Mutations in a nanobody modelled against a Colwellia DUF4258 domain-containing protein

The starting design was a nanobody (VHH) that sat with its CDR2 and CDR3 loops against the target, a DUF4258 domain-containing protein from Colwellia. All structures and binding effects described here were predicted by computation, not measured.

Target sequence (possibly a single domain of the protein): MYTNHALVRMQQRAISQSTIEALLEFGEIEFHRGCEVFSLRKSICKKLIKLKIISKSLFEKLNGTYVIMKGDLVITVGHRYRRFKRSRK

Starting design: QVQLQESGGGLVQAGGSLRLSCAASGTTLSIYMTGWYRQAPGKEREFVAAIARLGTTFYADSVKGRFTISRDNAKNTVYLQMNSLKPEDTAVYYCAVTLSFTLDPDDMQYWGQGTQVTVSS

In silico complex, binder last:
Amino acid sequence: MYTNHALVRMQQRAISQSTIEALLEFGEIEFHRGCEVFSLRKSICKKLIKLKIISKSLFEKLNGTYVIMKGDLVITVGHRYRRFKRSRK
Amino acid sequence: QVQLQESGGGLVQAGGSLRLSCAASGTTLSIYMTGWYRQAPGKEREFVAAIARLGTTFYADSVKGRFTISRDNAKNTVYLQMNSLKPEDTAVYYCAVTLSFTLDPDDMQYWGQGTQVTVSS
Repeated sequence: MYTNHALVRMQQRAISQSTIEALLEFGEIEFHRGCEVFSLRKSICKKLIKLKIISKSLFEKLNGTYVIMKGDLVITVGHRYRRFKRSRK
Repeated sequence: QVQLQESGGGLVQAGGSLRLSCAASGTTLSIYMTGWYRQAPGKEREFVAAIARLGTTFYADSVKGRFTISRDNAKNTVYLQMNSLKPEDTAVYYCAVTLSFTLDPDDMQYWGQGTQVTVSS
């Protein structure tokens, strides 16, 4: 399920449904204010390419892309303009 | 706290079947990648099968066509249906979960206690 806002962002940012599905399937989850934020680290994307689960073309689209979910609803999607390194735990 | 409890192990003759269950508490399994791993005496823990967050499955070559992983989100449980069992399948079977994609047992975040599967000839 997609909000109208999410559909507009997908079109504006050229983010495909297949990109979103890959983020939901394999992405890392962060919990923010009752929502889930999905993204993929570059190292995980490289593993997925090596296993032939995603193509290099899809990797280019996944890197820096995030999806915000609430339950089954896609709230918004976007790109990180600059990647920030999070502390490892 | 995340806790995983395996069940369904036992003794079975070669060619037989078993279904393992991994019931979770303290979390919702649907946010995890869940895997089954096994360890025979004197060997390292090895990958058997995994189910990703939206249901994509992965299998070790040695079990493809014989084992099936599935998840019941309503019961917060992952299953491993093991058919056409061989003596080489004898091991302690563990379920494990992680929030990021990996098949490597060293990258799993939480482990169950294990259930013994013994396949006699």

Numbering is sequential along each chain and follows no antibody scheme. Binder residues 52 to 56, in CDR2, gathered around Glu25 on a target helix, with Arg53, Leu54 and Gly55 hydrogen-bonding to it through their backbones and Thr56 through its side chain. The binder's Phe58 rested on target Phe26 and Ile53, its Phe101 touched these and Leu48 and Leu51 of another helix, and its Asp107 formed a salt bridge with target Lys47. Each trial mutated the template, meaning the best design up to that point.

1. G55A and F101S were introduced into the starting design, where Gly55 made a backbone hydrogen bond to target Glu25 and Phe101 lay against target Phe26, Leu48, Leu51 and Ile53. Predicted affinity was lower, and both mutations were dropped. Ala55 only grazed Glu25, while Ser101 touched Phe26 and bonded to its backbone but reached none of the aliphatic residues. Either the missing Glu25 bond or the uncovered hydrophobic patch could explain the loss.

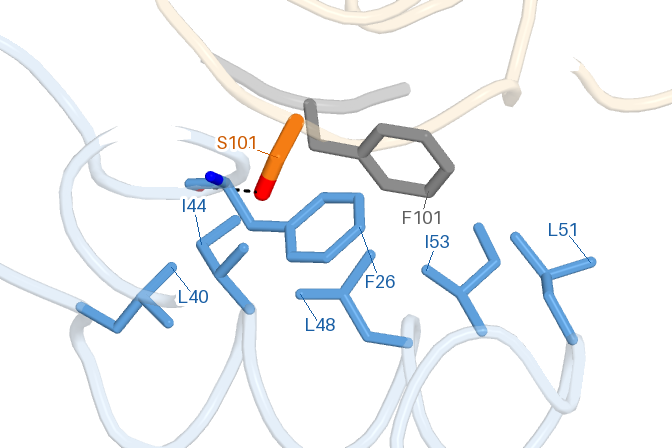
The F101S site, with the old side chain in gray, the new one in orange and target residues, including Phe26, Leu48, Leu51 and Ile53, in blue. Only one of the repeated predictions is pictured each time, with dashes for its possible hydrogen bonds; the text counts only contacts that most of the models share.

2. G55P and F101I altered the same glycine beside target Glu25 and the same ring on the hydrophobic patch. Predicted binding was greatly reduced. The binder could not be placed reliably, so its contacts were unknown. Proline lacks a backbone amide hydrogen and isoleucine has less reach than phenylalanine, and either may have mattered.

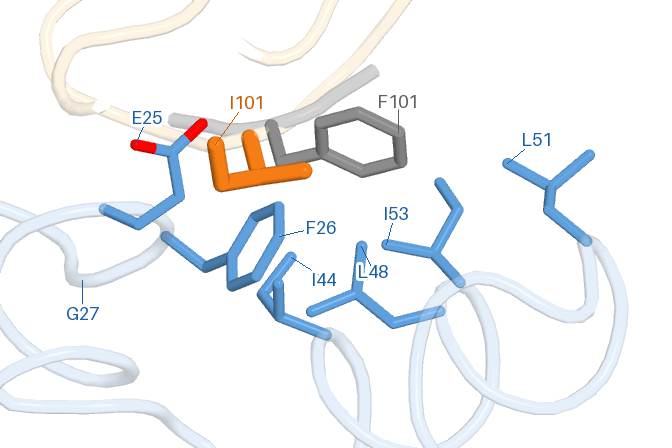
F101I, shown with target residues including Phe26, Ile44, Leu48 and Leu51.

3. M33F changed a CDR1 methionine that had no persistent target contact, and F58I replaced the ring resting on target Phe26 and Ile53. Predicted affinity was higher, and this variant became the template. Phe33 lay against target Glu25 and Phe26, Ile58 kept only Ile53, and the binder's Phe101 exchanged Ile53 for target Ile44. The new ring may have taken over the covering of Phe26, although neither mutation was tested alone.

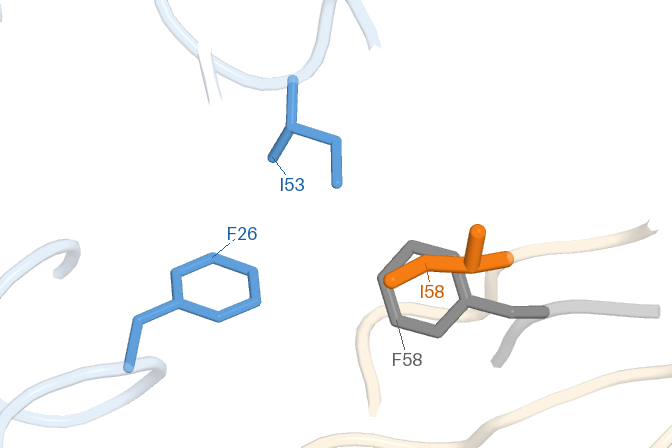
F58I beside target Phe26 and Ile53.

4. F33E replaced the ring on target Glu25 and Phe26, and T56P replaced a threonine that touched Phe26 and bonded to Glu25 through both backbone and side chain. The result was a large predicted loss. No dependable model of the complex emerged. Proline can donate neither of threonine's hydrogen bonds, and a glutamate near Glu25 would probably be repelled.

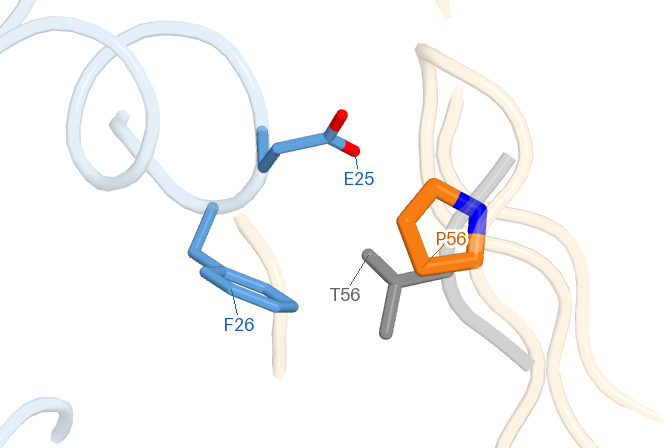
T56P beside target Glu25 and Phe26.

5. L54R and L99R exchanged two leucines for arginines. Leu54 had touched target Leu24 and Glu25, with a backbone hydrogen bond to the latter, whereas Leu99 had no regular partner. Predicted binding was improved, and both mutations were carried into the template. Arg54 preserved the leucine's contacts, Arg99 just brushed target Phe31, and the binder's Phe33 lost its contact with Glu25. Added positive charge may have suited this glutamate-bearing surface, but no new salt bridge appeared to support that inference.

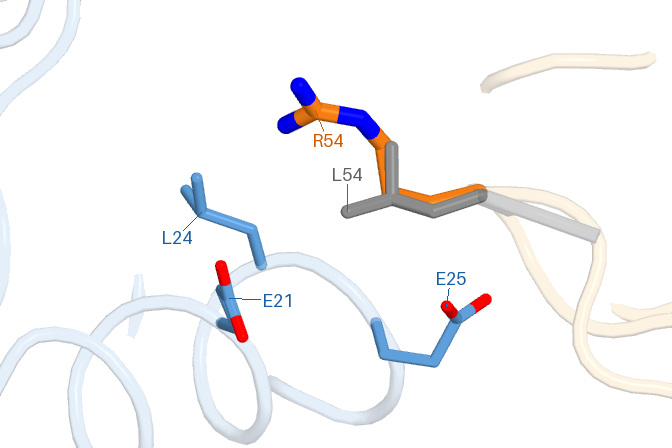
L54R with target Glu21, Leu24 and Glu25.

6. A52S added a hydroxyl to the alanine tucked against target Glu25 and Phe26, while M108I changed a CDR3 residue with no sustained contact. The variant was far inferior by the score. Ile108 remained out of contact. Ser52 hydrogen-bonded to Glu25, but binder residues 53, 54 and 55 all lost their backbone bonds to it, suggesting that the hydroxyl competed with the loop for the carboxylate.

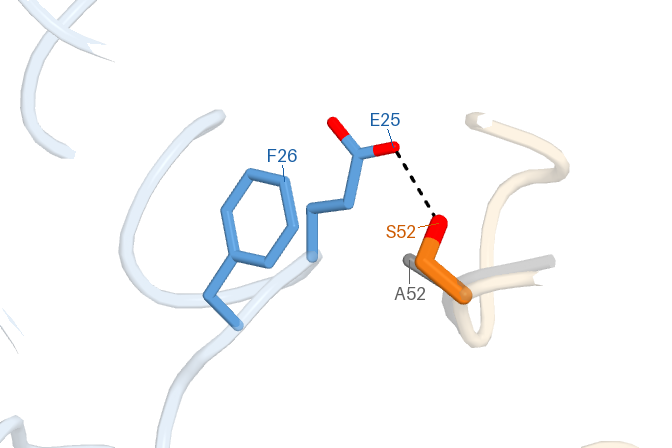
A52S against target Glu25 and Phe26.

7. A52S was paired with T98S, combining the alanine next to target Glu25 and Phe26 with a CDR3 threonine outside the interface. Predicted affinity was much lower than the template's. Ser98 gained no contact, and Ser52 again bonded to Glu25 while the same backbone bonds disappeared. This recurrence with a different partner pointed toward Ser52 as the cause.

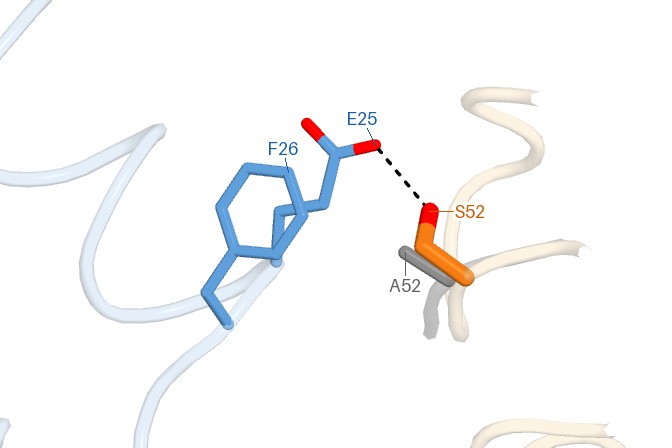
The A52S site with target Glu25 and Phe26.

8. T98S and P105E changed two CDR3 residues, neither of which consistently touched the target. Predicted binding was reduced. The new side chains also stayed out of contact, and the binder's Phe33 regained its packing on target Glu25. The contacts did not explain the loss, although removing a proline might have loosened the loop.

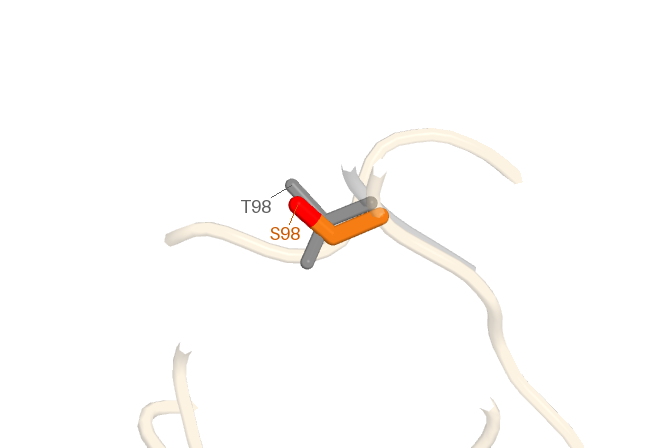
T98S, with no target residue near enough to be drawn.

9. L29F enlarged a CDR1 residue lying off the interface, and A52S replaced the alanine against target Glu25 and Phe26. A large predicted loss followed. Phe29 found no partner, and the bond from Ser52 to Glu25 once more appeared in place of those from the backbone of binder residues 53 to 55. The hydroxyl seemed a poor substitute for that network.

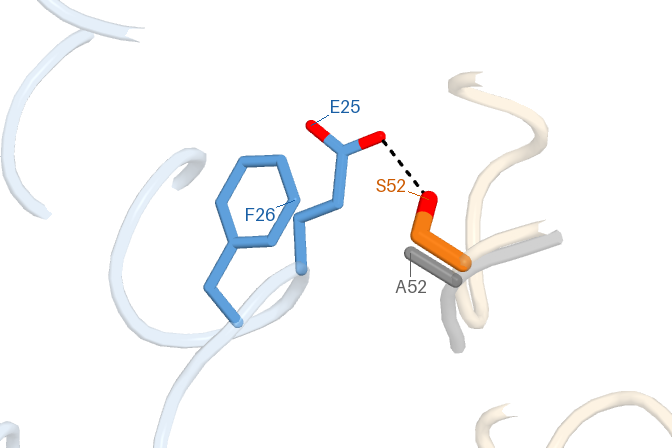
Target Glu25 and Phe26 around the A52S mutation.

10. A52S, at the contact with target Glu25 and Phe26, was combined with P105E, at a proline with no lasting contact. Predicted affinity was far lower. The binder's placement was too uncertain for contacts to be read. Disturbance around Glu25 was again plausible, perhaps compounded by a more flexible CDR3.

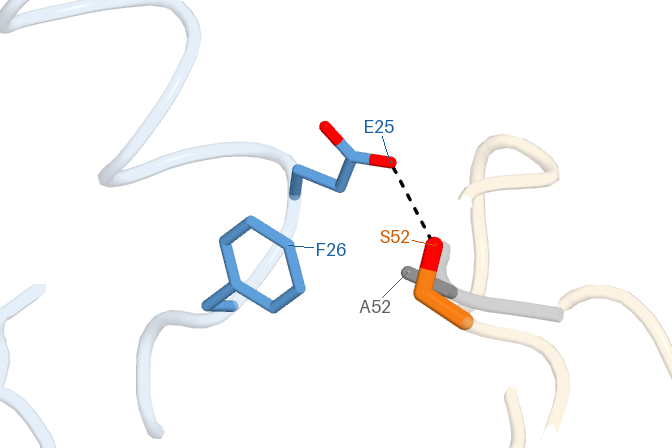
Close-up of A52S near target Glu25 and Phe26.

11. R54N and T56H changed two CDR2 residues that hydrogen-bonded to target Glu25, with Arg54 also touching target Leu24 and Thr56 target Phe26. By the score, the variant was greatly inferior to the template. It adopted no trustworthy binding position. Histidine may have been too bulky to stand in for threonine, and asparagine removed a possibly helpful charge.

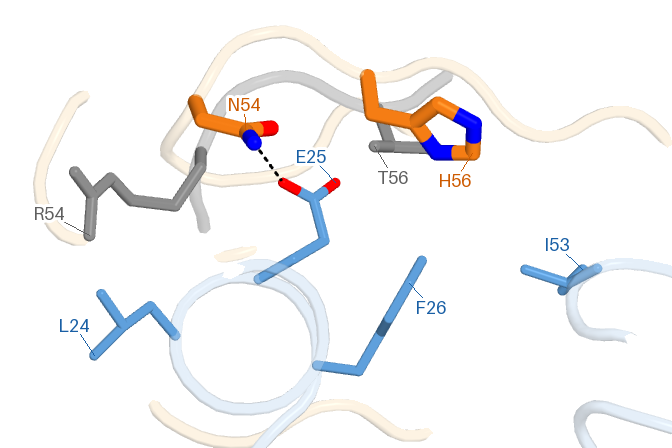
T56H and R54N with target Leu24, Glu25, Phe26 and Ile53.

12. F33M and F101L replaced two rings that met target Phe26, of which Phe101 also covered target Ile44, Leu48 and Leu51. Predicted binding was sharply reduced. The complex could not be modelled with confidence. Since both replacements were nonpolar, the result suggested that aromatic size or shape mattered at one or both positions.

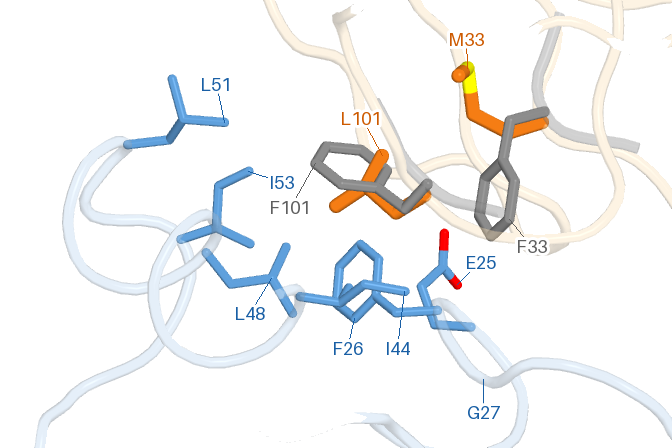
F101L and F33M with target residues including Phe26, Ile44, Leu48 and Leu51.

13. L29F and P105E were made together, at positions where neither original residue engaged the target. Predicted affinity was much lower. Neither new residue made contact, while the binder's Arg53 gained a bond to the backbone of target Leu24 and packing against target Phe38. These changes did not account for the loss, which may have arisen from loop shape. The result also cautioned against blaming Ser52 alone in trials 9 and 10.

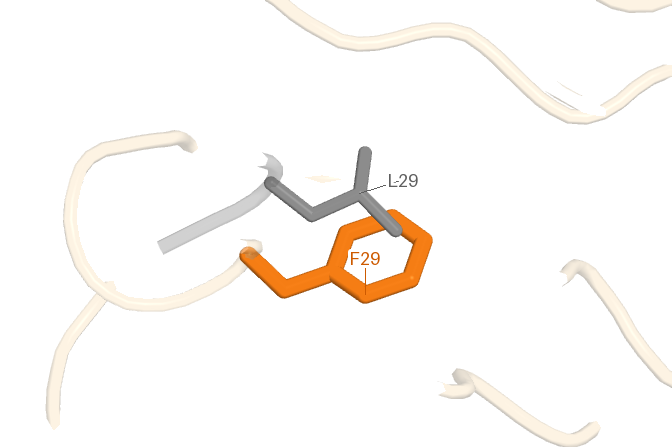
L29F, with no target residue within drawing distance.

14. S100Y replaced a serine that touched and hydrogen-bonded to Glu28 on a target strand, and F101M replaced the ring on target Phe26, Ile44, Leu48 and Leu51. The pair produced a large predicted loss. Tyr100 lay against Glu28 and Ile44 without the hydrogen bond, and Met101 missed Leu51. The binder's Phe33 also left Phe26, although its Arg53 gained a bond to the backbone of target Leu24. Thinner hydrophobic coverage and the lost Glu28 bond were both plausible causes.

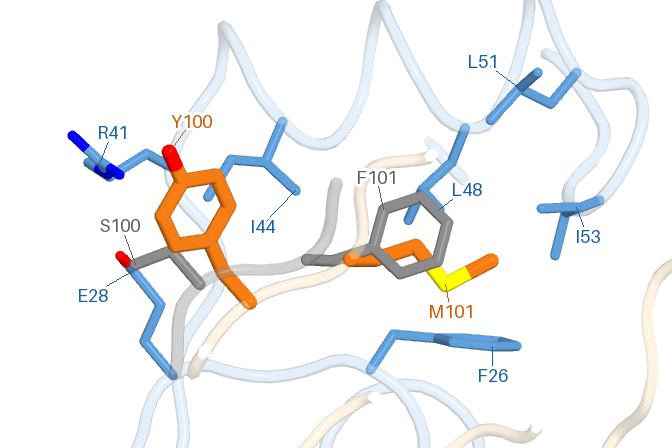
F101M and S100Y with target residues including Phe26, Glu28, Ile44 and Leu51.

15. F33M and R54L restored two starting residues, replacing the ring on target Phe26 and the arginine against target Leu24 and Glu25. Relative to the template, predicted binding was strongly reduced. Met33 made no stable contact, whereas Leu54 kept those of the arginine. Elsewhere in the binder, Thr56 lost its backbone bond to Glu25, Ser100 lost its bond to target Glu28, and Arg53 gained one to the Leu24 backbone. The ring, the charge or both may therefore have helped seat the neighbouring loops.

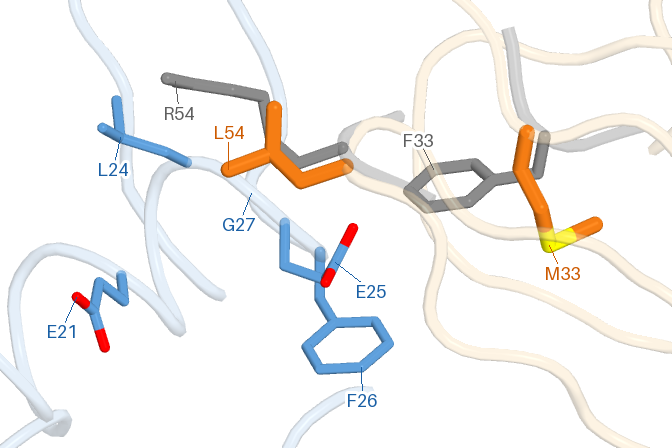
R54L and F33M with target residues including Glu21, Leu24, Glu25 and Phe26.

16. F101D replaced the ring on target Phe26, Ile44, Leu48 and Leu51, and D107N changed an aspartate that by then only skimmed target Lys47. The variant was far inferior by the score. No reliable arrangement of the two proteins was found. Placing a carboxylate on a hydrophobic patch was the likelier problem, though the two mutations were not separated.

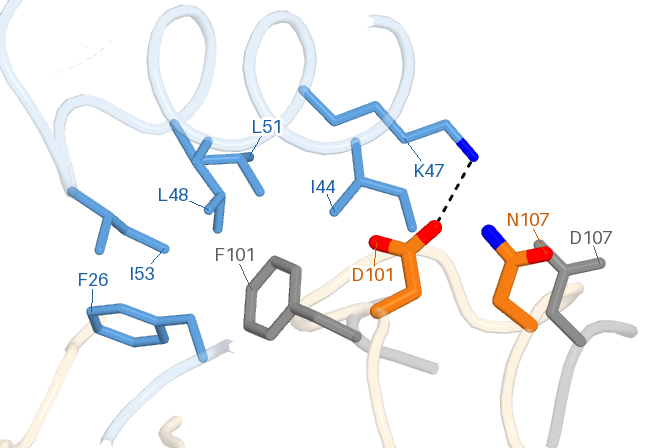
F101D and D107N with target residues including Phe26, Lys47, Leu48 and Leu51.

The best design overall was the template from trial 5, which carried M33F, L54R, F58I and L99R. Its predicted affinity was much higher than that of the starting design, and its interface was modelled with moderate confidence.

Final design: QVQLQESGGGLVQAGGSLRLSCAASGTTLSIYFTGWYRQAPGKEREFVAAIARRGTTIYADSVKGRFTISRDNAKNTVYLQMNSLKPEDTAVYYCAVTRSFTLDPDDMQYWGQGTQVTVSS

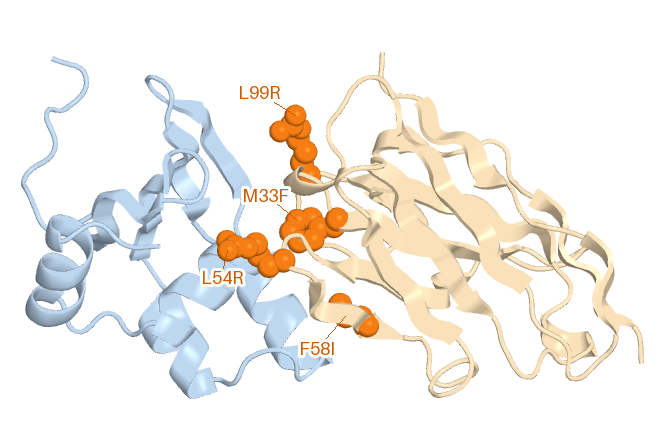
The whole final complex, with the target in pale blue, the binder in pale orange and side chains that differ from the start as orange spheres.

The predictions favored a binder that surrounded target Glu25 with CDR2 hydrogen bonds, from the backbone of residues 53 to 56 and the hydroxyl of Thr56. This arrangement went with a small, nonpolar Ala52 and with Gly55, while Arg53 also bonded to the backbone of target Gly27. They further favored aromatic rings at binder positions 33 and 101, both meeting target Phe26 and the latter spanning target Ile44, Leu48 and Leu51. Around these, binder Ile58 and Leu103 made nonpolar contacts with target Ile53 and Leu51, respectively, and binder Ser100 offered a hydroxyl to target Glu28. Arginines at binder positions 54 and 99 were favored as a pair.

The predictions argued against serine at binder position 52, against replacing Gly55 or Thr56, and against giving up either ring, even for another hydrophobic residue. Variants carrying P105E also gave predicted losses, although that position lay outside the interface. Because every trial combined two mutations, each preference at a single position remained an inference.